# Fitting a minibinder to a flavodoxin domain

How can a small helical protein cover exposed hydrophobic side chains while also satisfying the charges and backbone groups around them? That was the problem posed by a site on a flavodoxin domain-containing protein from the Terrabacteria group, where glycine-rich loops and nonpolar residues lay among lysines and arginines.

Target sequence: MSKVTLLYASIHHNNTKKVVDYIKNNLNDEINVLDITKTKYCDLSNSEYIIFASGIYHGSMHQSIVKYINDTDLIDKKIILFYTCGLRYKDYVASLGKKLIKKNAKYIGSCYCRGHDTNGFIKKMGGIGKSHPNEKDCFKVLIKIKKLMKKY

Starting binder, 90 residues: WTLEELLSILKNMGVEEFDAMGPGALRRFLKRLLKAVKEHYKKEMKKKKKVKKKIKKKGDDDELEDELDDLEDDLEEWKELIKKVEKQLQ

Here is the predicted structure of the unmutated complex.
Amino acid sequence: MSKVTLLYASIHHNNTKKVVDYIKNNLNDEINVLDITKTKYCDLSNSEYIIFASGIYHGSMHQSIVKYINDTDLIDKKIILFYTCGLRYKDYVASLGKKLIKKNAKYIGSCYCRGHDTNGFIKKMGGIGKSHPNEKDCFKVLIKIKKLMKKY
Amino acid sequence: WTLEELLSILKNMGVEEFDAMGPGALRRFLKRLLKAVKEHYKKEMKKKKKVKKKIKKKGDDDELEDELDDLEDDLEEWKELIKKVEKQLQ
């Protein structure tokens, strides 16, 4: 049985999916990886850890992740929030973390990495973060996830 | 306008939208953006220095090292944006 379930939404340049695929292939624990935009229901009964993963849209994680958290019993589940973004000017998941705590989930931490952004006028300038996410980014995220799971 | 609002405009408006706002609209926007991003860069550099000071005082601390690593990644992205905006304003 998988001990870890990772639920992701990946829209822009597959930034999030690239990192998720790296985690899937390199996390020693058994991991069940699901695209939440294509999955209506997921049985979490045997999952100790849940990783929610997406890019940042309108200042927060993808709405499919937020809706799933709102609609799902996550009591006592150990939650990691992972996001990709181009420009990080705030903690994009602070509000979602507080919601998880209010729902009696065990919010154990978050991490992020850089992604490729070509929205709007950024495209005219040649994009931001074109070489990201790269393997170094993925490795750093994997190590942060392993540390959180070891400590909690 | 806040940095967040300027970045939202940057990500949601292309060349055609700026041209429709009249001559010089893009250039005025980019100048405002550059000023705001440079101010943000300075604040983040100060934050990086404070984190480095805490690491020296406390020694090895995984949370502070992760924070420093994140700040350094963030600063490289802001530096990239500054350079690109400056090139557009040449």
């Amino acid at each position: 049985m998988s001990k870890v379930t990772l639920l992701y939404a990946s829209i822009h340049h597959n930034n999030t999916k690239k990192v998720v695929d790296y985690i899937k292939n390199n996390l020693n624990d058994e991991i069940n990886v699901l695209d939440i935009t294509k999955t209506k229901y997921c049985d979490l009964s045997n999952s100790e850890y849940i990783i929610f993963a997406s890019g940042i849209y309108h200042g927060s994680m993808h709405q499919s992740i937020v809706k799933y958290i709102n609609d799902t019993d996550l009591i006592d589940k150990k939650i990691i929030l992972f996001y990709t973004c181009g420009l990080r000017y705030k903690d994009y998941v602070a509000s979602l973390g507080k919601k998880l705590i209010k729902k009696n989930a065990k919010y154990i931490g978050s991490c992020y990495c850089r992604g490729h952004d070509t929205n709007g006028f950024i495209k005219k300038m040649g994009g931001i973060g074109k070489s990201h996410p790269n393997e170094k980014d993925c490795f750093k995220v994997l190590i942060k996830i392993k540390k959180l799971m070891k400590k909690y | 306008w806040t940095l967040e609002e300027l970045l939202s405009i940057l990500k949601n408006m292309g060349v055609e939208e700026f041209d429709a706002m009249g001559p010089g609209a893009l250039r005025r926007f980019l100048k405002r953006l550059l000023k705001a991003v440079k101010e943000h860069y300075k604040k983040e550099m100060k934050k990086k220095k404070k984190v480095k000071k805490k690491i020296k005082k406390k020694g090895d601390d995984d949370e502070l090292e992760d924070e420093l690593d994140d700040l350094e990644d963030d600063l490289e992205e802001w530096k990239e944006l500054i350079k690109k905006v400056e090139k557009q304003l040449q």

Every structure and binding outcome here was computed, and none was measured.

Initially, binder helices 1 to 3 met the target around Y89 and F121, while helix 4 ran from target K144 past R114 to M125. Each mutant was built on the current lead and compared with it, and its swaps were carried forward only where stated.

## L10A + D70N

Predicted binding was weaker. In helix 1, alanine kept L10's backbone hydrogen bond to target F121 but lost its packing against F121, I122 and M125. In helix 4, N70 still touched target Y112 but gave up the hydrogen bond there and the salt bridge to K144. Either swap could have been responsible.

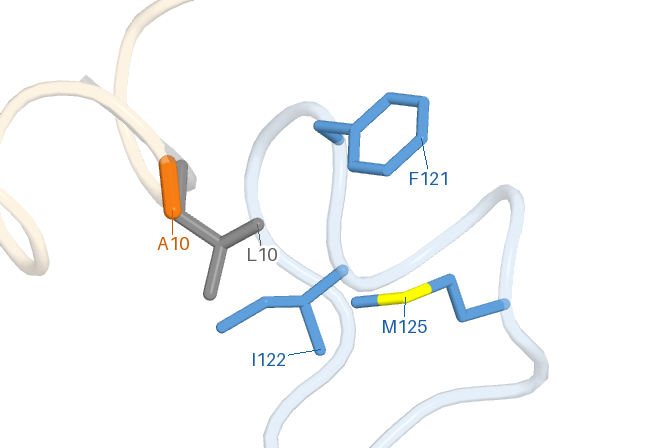
L10A beside target F121, I122 and M125, with the old side chain gray, the new one orange and the target's residues blue. Dashes in these pictures mark polar contacts in a single prediction; only those that persist from model to model count as bonds in the text.

## E77M + L81F

This mutant was a far poorer predicted binder. In helix 4, E77 had paired with target R114, and L81 had rested against target L87 and I128. The mutant could not be placed reliably on the target, so there were no new contacts to explain the result.

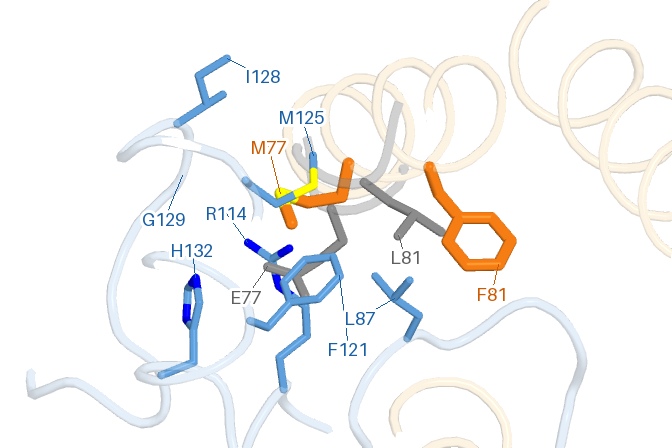
E77M + L81F among target residues including L87, R114 and I128.

## D74V + W78L

These helix 4 swaps were predicted to be harmless, though no improvement. V74 stayed against target R88 and Y112 without aspartate's salt bridge or hydrogen bond, and L78 lost tryptophan's contacts with target L87 and Y89. New salt bridges, from binder D62 to target K147 and binder D70 to target R88, may have compensated.

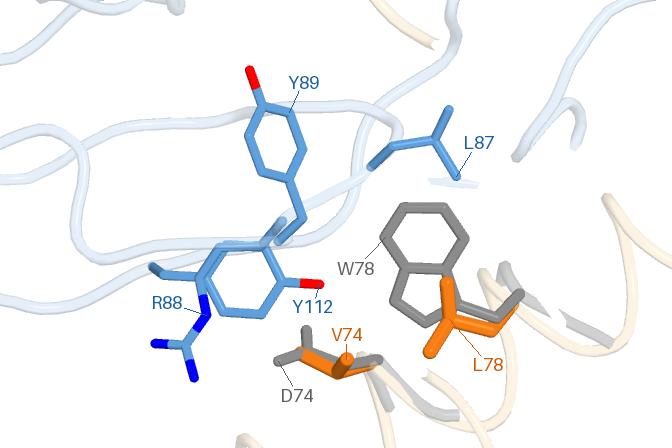
D74V + W78L with target L87, R88, Y89 and Y112.

## E4V + K84I

The pair was predicted to be harmful. In helix 1, V4 still touched target Y89 but lost the hydrogen bond to it and the salt bridge to K90. In helix 4, I84 stayed against target M125 and I128 but lacked lysine's hydrogen bonds to the M125 and G127 backbone. Nonpolar contact alone apparently could not replace these polar links.

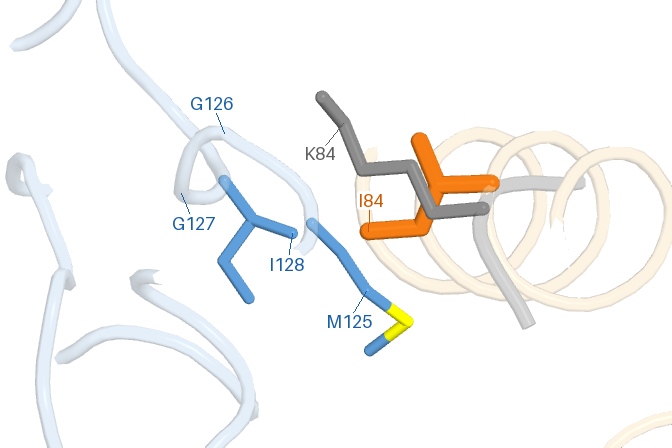
K84I beside target M125, G126, G127 and I128.

## E4K + F18H

A poorer predicted binder resulted. K4 lost the hydrogen bond to target Y89 and put a positive charge near K90, where glutamate had supplied an attraction. In helix 2, the more polar H18 lost phenylalanine's contact with target F121. Both changes plausibly contributed.

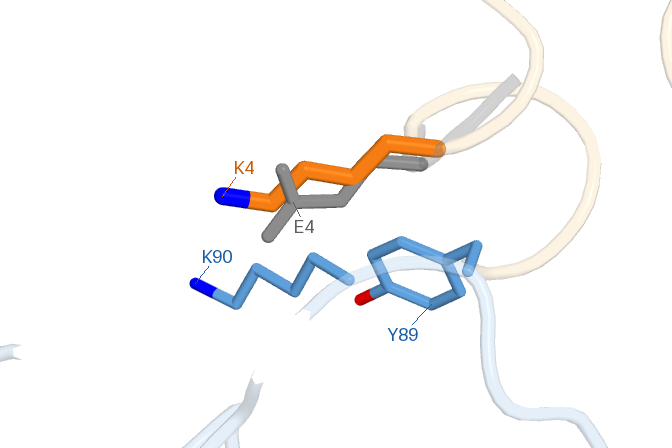
E4K next to target Y89 and K90.

## L7V + N12T

Predicted binding was stronger, and this helix 1 mutant became the current lead. L7 had touched target Y89, whereas the smaller V7 also reached L87. Position 12 only grazed target G120 before and after. Binder K11 and E77 gained hydrogen bonds to the backbone of target G86 and L87, respectively. This suggested a closer fit along that loop, although binder E4 lost its hydrogen bond to target Y89.

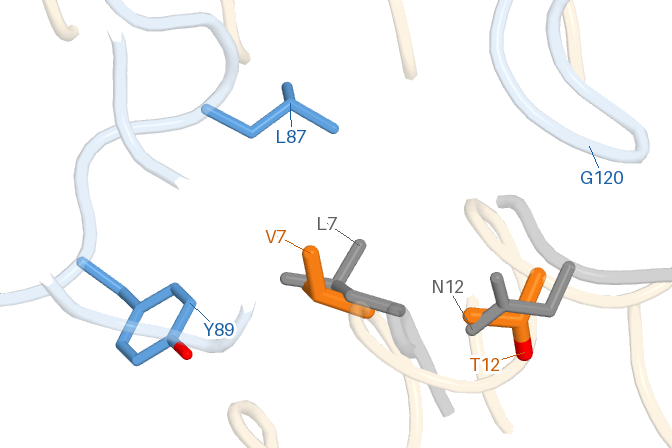
L7V + N12T with target L87, Y89 and G120.

## G14D + L26Y

These swaps were predicted to be very harmful. Loop residue G14 had brushed target G120 and F121, while D14 made no lasting contact. In helix 3, Y26 still met target F121, but binder V15 and L30 no longer did. The larger ring may have crowded this cluster, or the loop may have needed glycine's flexibility.

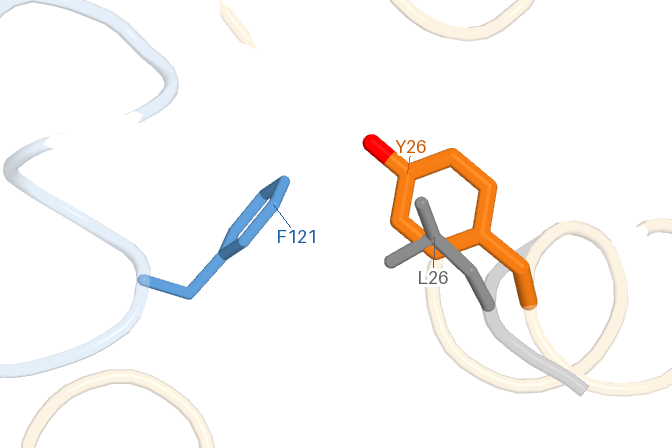
L26Y beside target F121.

## D69E + D70M

Predicted binding was essentially unchanged, and the current lead stayed. In helix 4, the longer E69 lay against target K140, which aspartate had only skimmed. M70 lost the packing and hydrogen bond with target Y112 and scarcely reached R88. The gain and losses may have balanced.

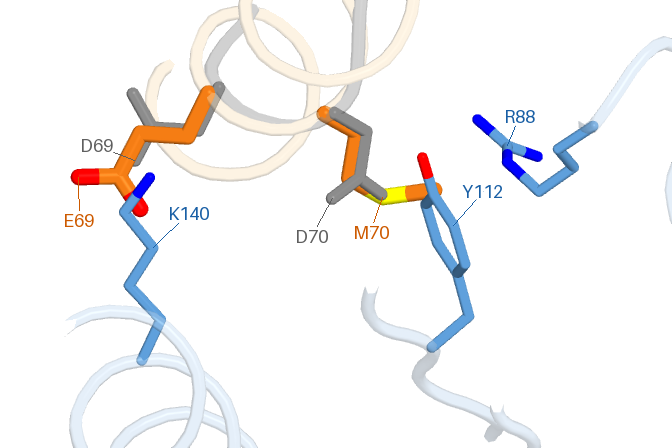
D69E + D70M with target R88, Y112 and K140.

## L10A + L81M

The mutant was a poorer predicted binder. A10 kept its backbone hydrogen bond but lost leucine's packing against target F121 and I122. M81 retained the contacts with target L87 and I128 and added M125, while binder K84 slipped off target I128. Shortening L10 seemed the likelier cause, although it was not tested alone.

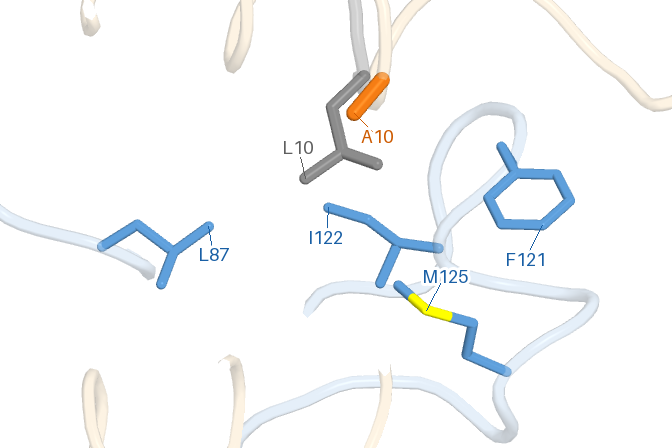
L10A with target L87, F121, I122 and M125.

## K11R + L26Q + D70N + W78V

Predicted binding was much weaker. In helix 1, R11 kept the salt bridge to target D117 but lost lysine's contacts with G86 and L87. Polar Q26 left target F121, and the small V78 lost target Y89 and hardly reached L87. N70 preserved aspartate's contacts. Lost hydrophobic coverage was a plausible cause, but no single swap could be blamed.

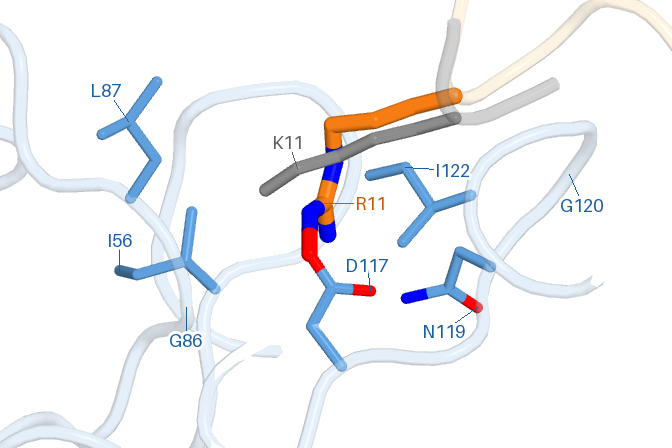
K11R among target residues including G86, L87, D117 and N119.

## D74M + Q88I

Together these helix 4 swaps were predicted to be harmful. M74 touched target R88 and Y112 without aspartate's polar bonds, and binder D70 also lost hold of target Y112. Binder I88 met target F121 and M125 as glutamine had. Unlike the D74V mutant, this one gained no salt bridges elsewhere, which might explain the difference.

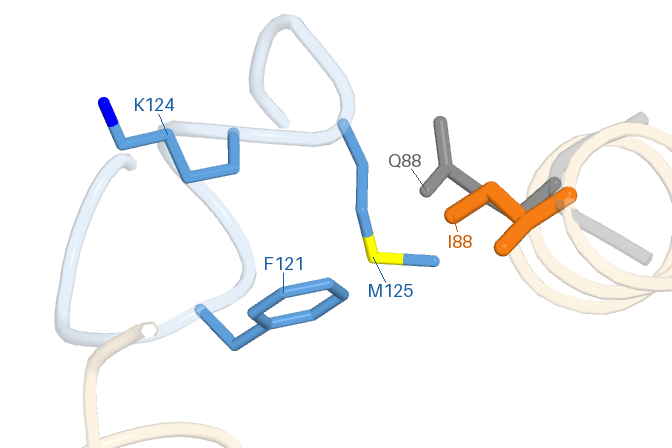
Binder swap Q88I beside target F121, K124 and M125.

## L10M + K84R

A much poorer predicted binder emerged. M10 kept the backbone hydrogen bond to target F121 but no longer packed against that residue. R84 retained lysine's hydrogen bonds while shifting from target I128 to G126. Binder V7 and K11 also lost links to target L87 and G86, respectively, so even chemically similar side chains seemed able to disturb the wider fit.

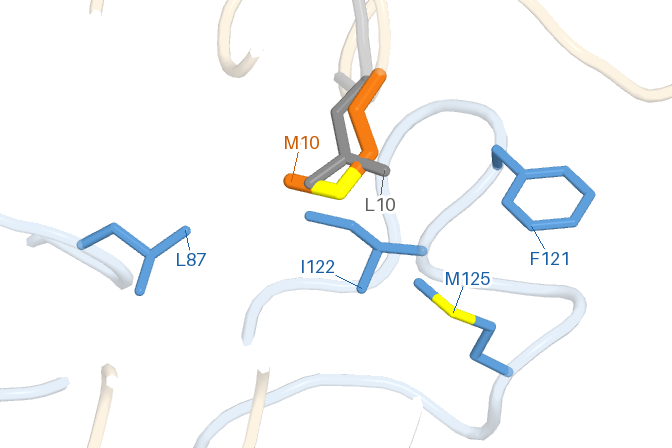
L10M with target L87, F121, I122 and M125.

## K11H + H40Q

Predicted binding weakened. Histidine, shorter than lysine and mostly neutral, replaced position 11's salt bridge to target D117 with a hydrogen bond and lost the contacts with G86 and L87. In helix 3, Q40 lost only histidine's glancing contact with target R88 and Y89, making K11H the likelier cause.

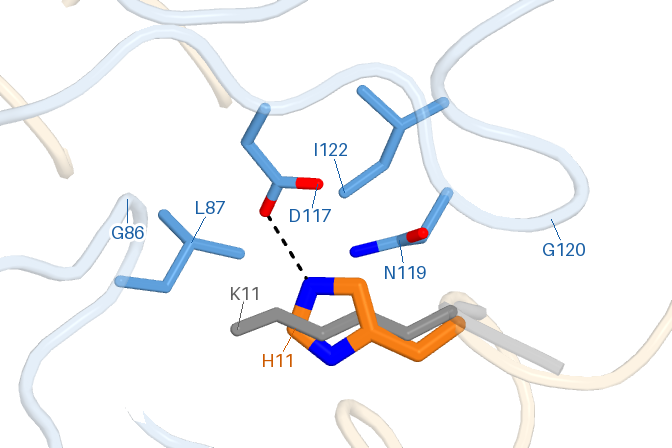
K11H among target residues including G86, L87, D117 and I122.

## V15P + D66N + D70N + E77M

This combination was predicted to be helpful and became the current lead. P15 kept valine's contacts with target F121 and K124 at the start of helix 2, where proline is often accommodated. In helix 4, N66 gave up a salt bridge to target K147, and both new asparagines hydrogen-bonded to target K144. M77 lost the salt bridge to target R114 and the contacts with L87, but lay against G86, R114, I128 and G129.

Charge pairing shifted too, as binder D69 gained target K140 and K144, and binder D73 gained target R114. D70N and E77M had both appeared in poorer predicted binders, a reminder that a combination's result cannot be assigned to each member.

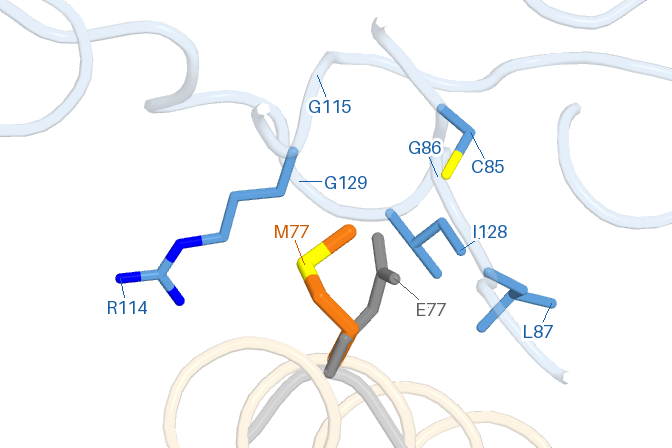
E77M among target residues including G86, R114, I128 and G129.

## P15S + D62E + D69Y + V85W

Predicted binding was far weaker. Y69 still touched target K140 but could not form aspartate's salt bridges to K140 and K144. S15 lost target F121, E62 lost the salt bridge to target K147, and W85 met target M125 as valine had. Binder K11 also parted from target D117 and G120, suggesting disruption across the interface.

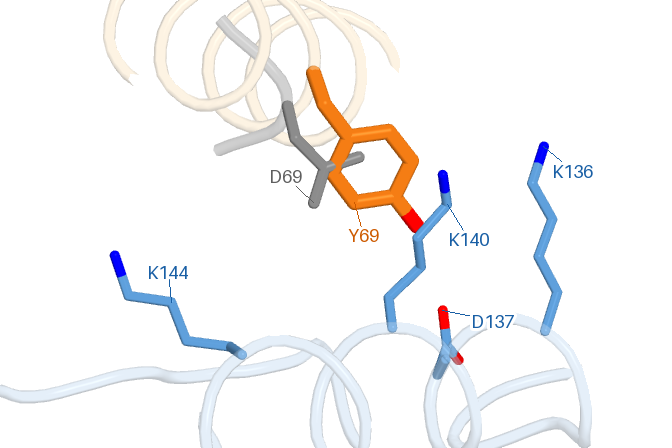
D69Y beside target K136, D137, K140 and K144.

## L10A + F18W + N66D + W78H

The set was predicted to be strongly harmful. A10 again lost packing against target F121 and I122. The larger W18 still touched target F121, but binder P15 came away from it. H78 kept target L87 but lost Y89. D66 replaced a hydrogen bond to target K144 with a salt bridge, apparently too little to offset the lost packing.

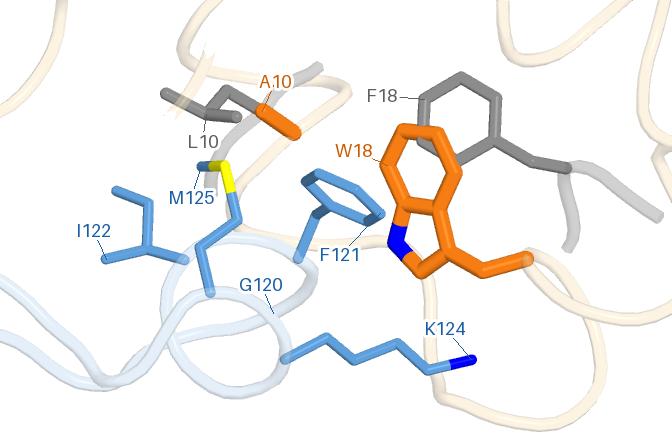
L10A + F18W with target G120, F121, I122, K124 and M125.

## The resulting design

The best design carried L7V + N12T + V15P + D66N + D70N + E77M. It was a far better predicted binder than the start, with a confidently modelled interface.

Final sequence: WTLEELVSILKTMGPEEFDAMGPGALRRFLKRLLKAVKEHYKKEMKKKKKVKKKIKKKGDDDELENELDNLEDDLEMWKELIKKVEKQLQ

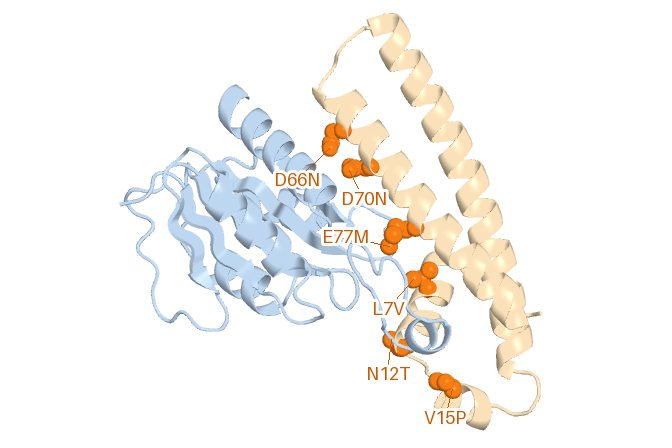
The whole final complex, with the target pale blue, the binder pale orange and side chains that differ from the start as orange spheres.

## What the target wanted

Because swaps always came in groups, preferences at single positions remained inferences. The predictions favored a hydrophobic cradle for target F121, built from binder L10, P15, F18, L26 and L30, with backbone hydrogen bonds from L10 and M13. Every mutant that replaced L10, F18 or L26 had weaker predicted binding.

Around that cradle, they favored specific polar partners: binder K11 for target D117, binder E4 for target K90, and binder K84 for the backbone of target M125 and G127. Along helix 4, binder aspartates 62, 69, 73 and 74 met the target's lysines and arginines, alongside neutral N66, N70 and M77. Binder V7, W78 and L81 supplied nonpolar cover for target L87 and Y89, although D74 and W78 were replaceable in one combination.

Above all, the predictions favored avoiding smaller, bulkier or more polar side chains at binder positions 10, 18 and 26, a positive charge facing target K90, and replacements for binder K11 and K84.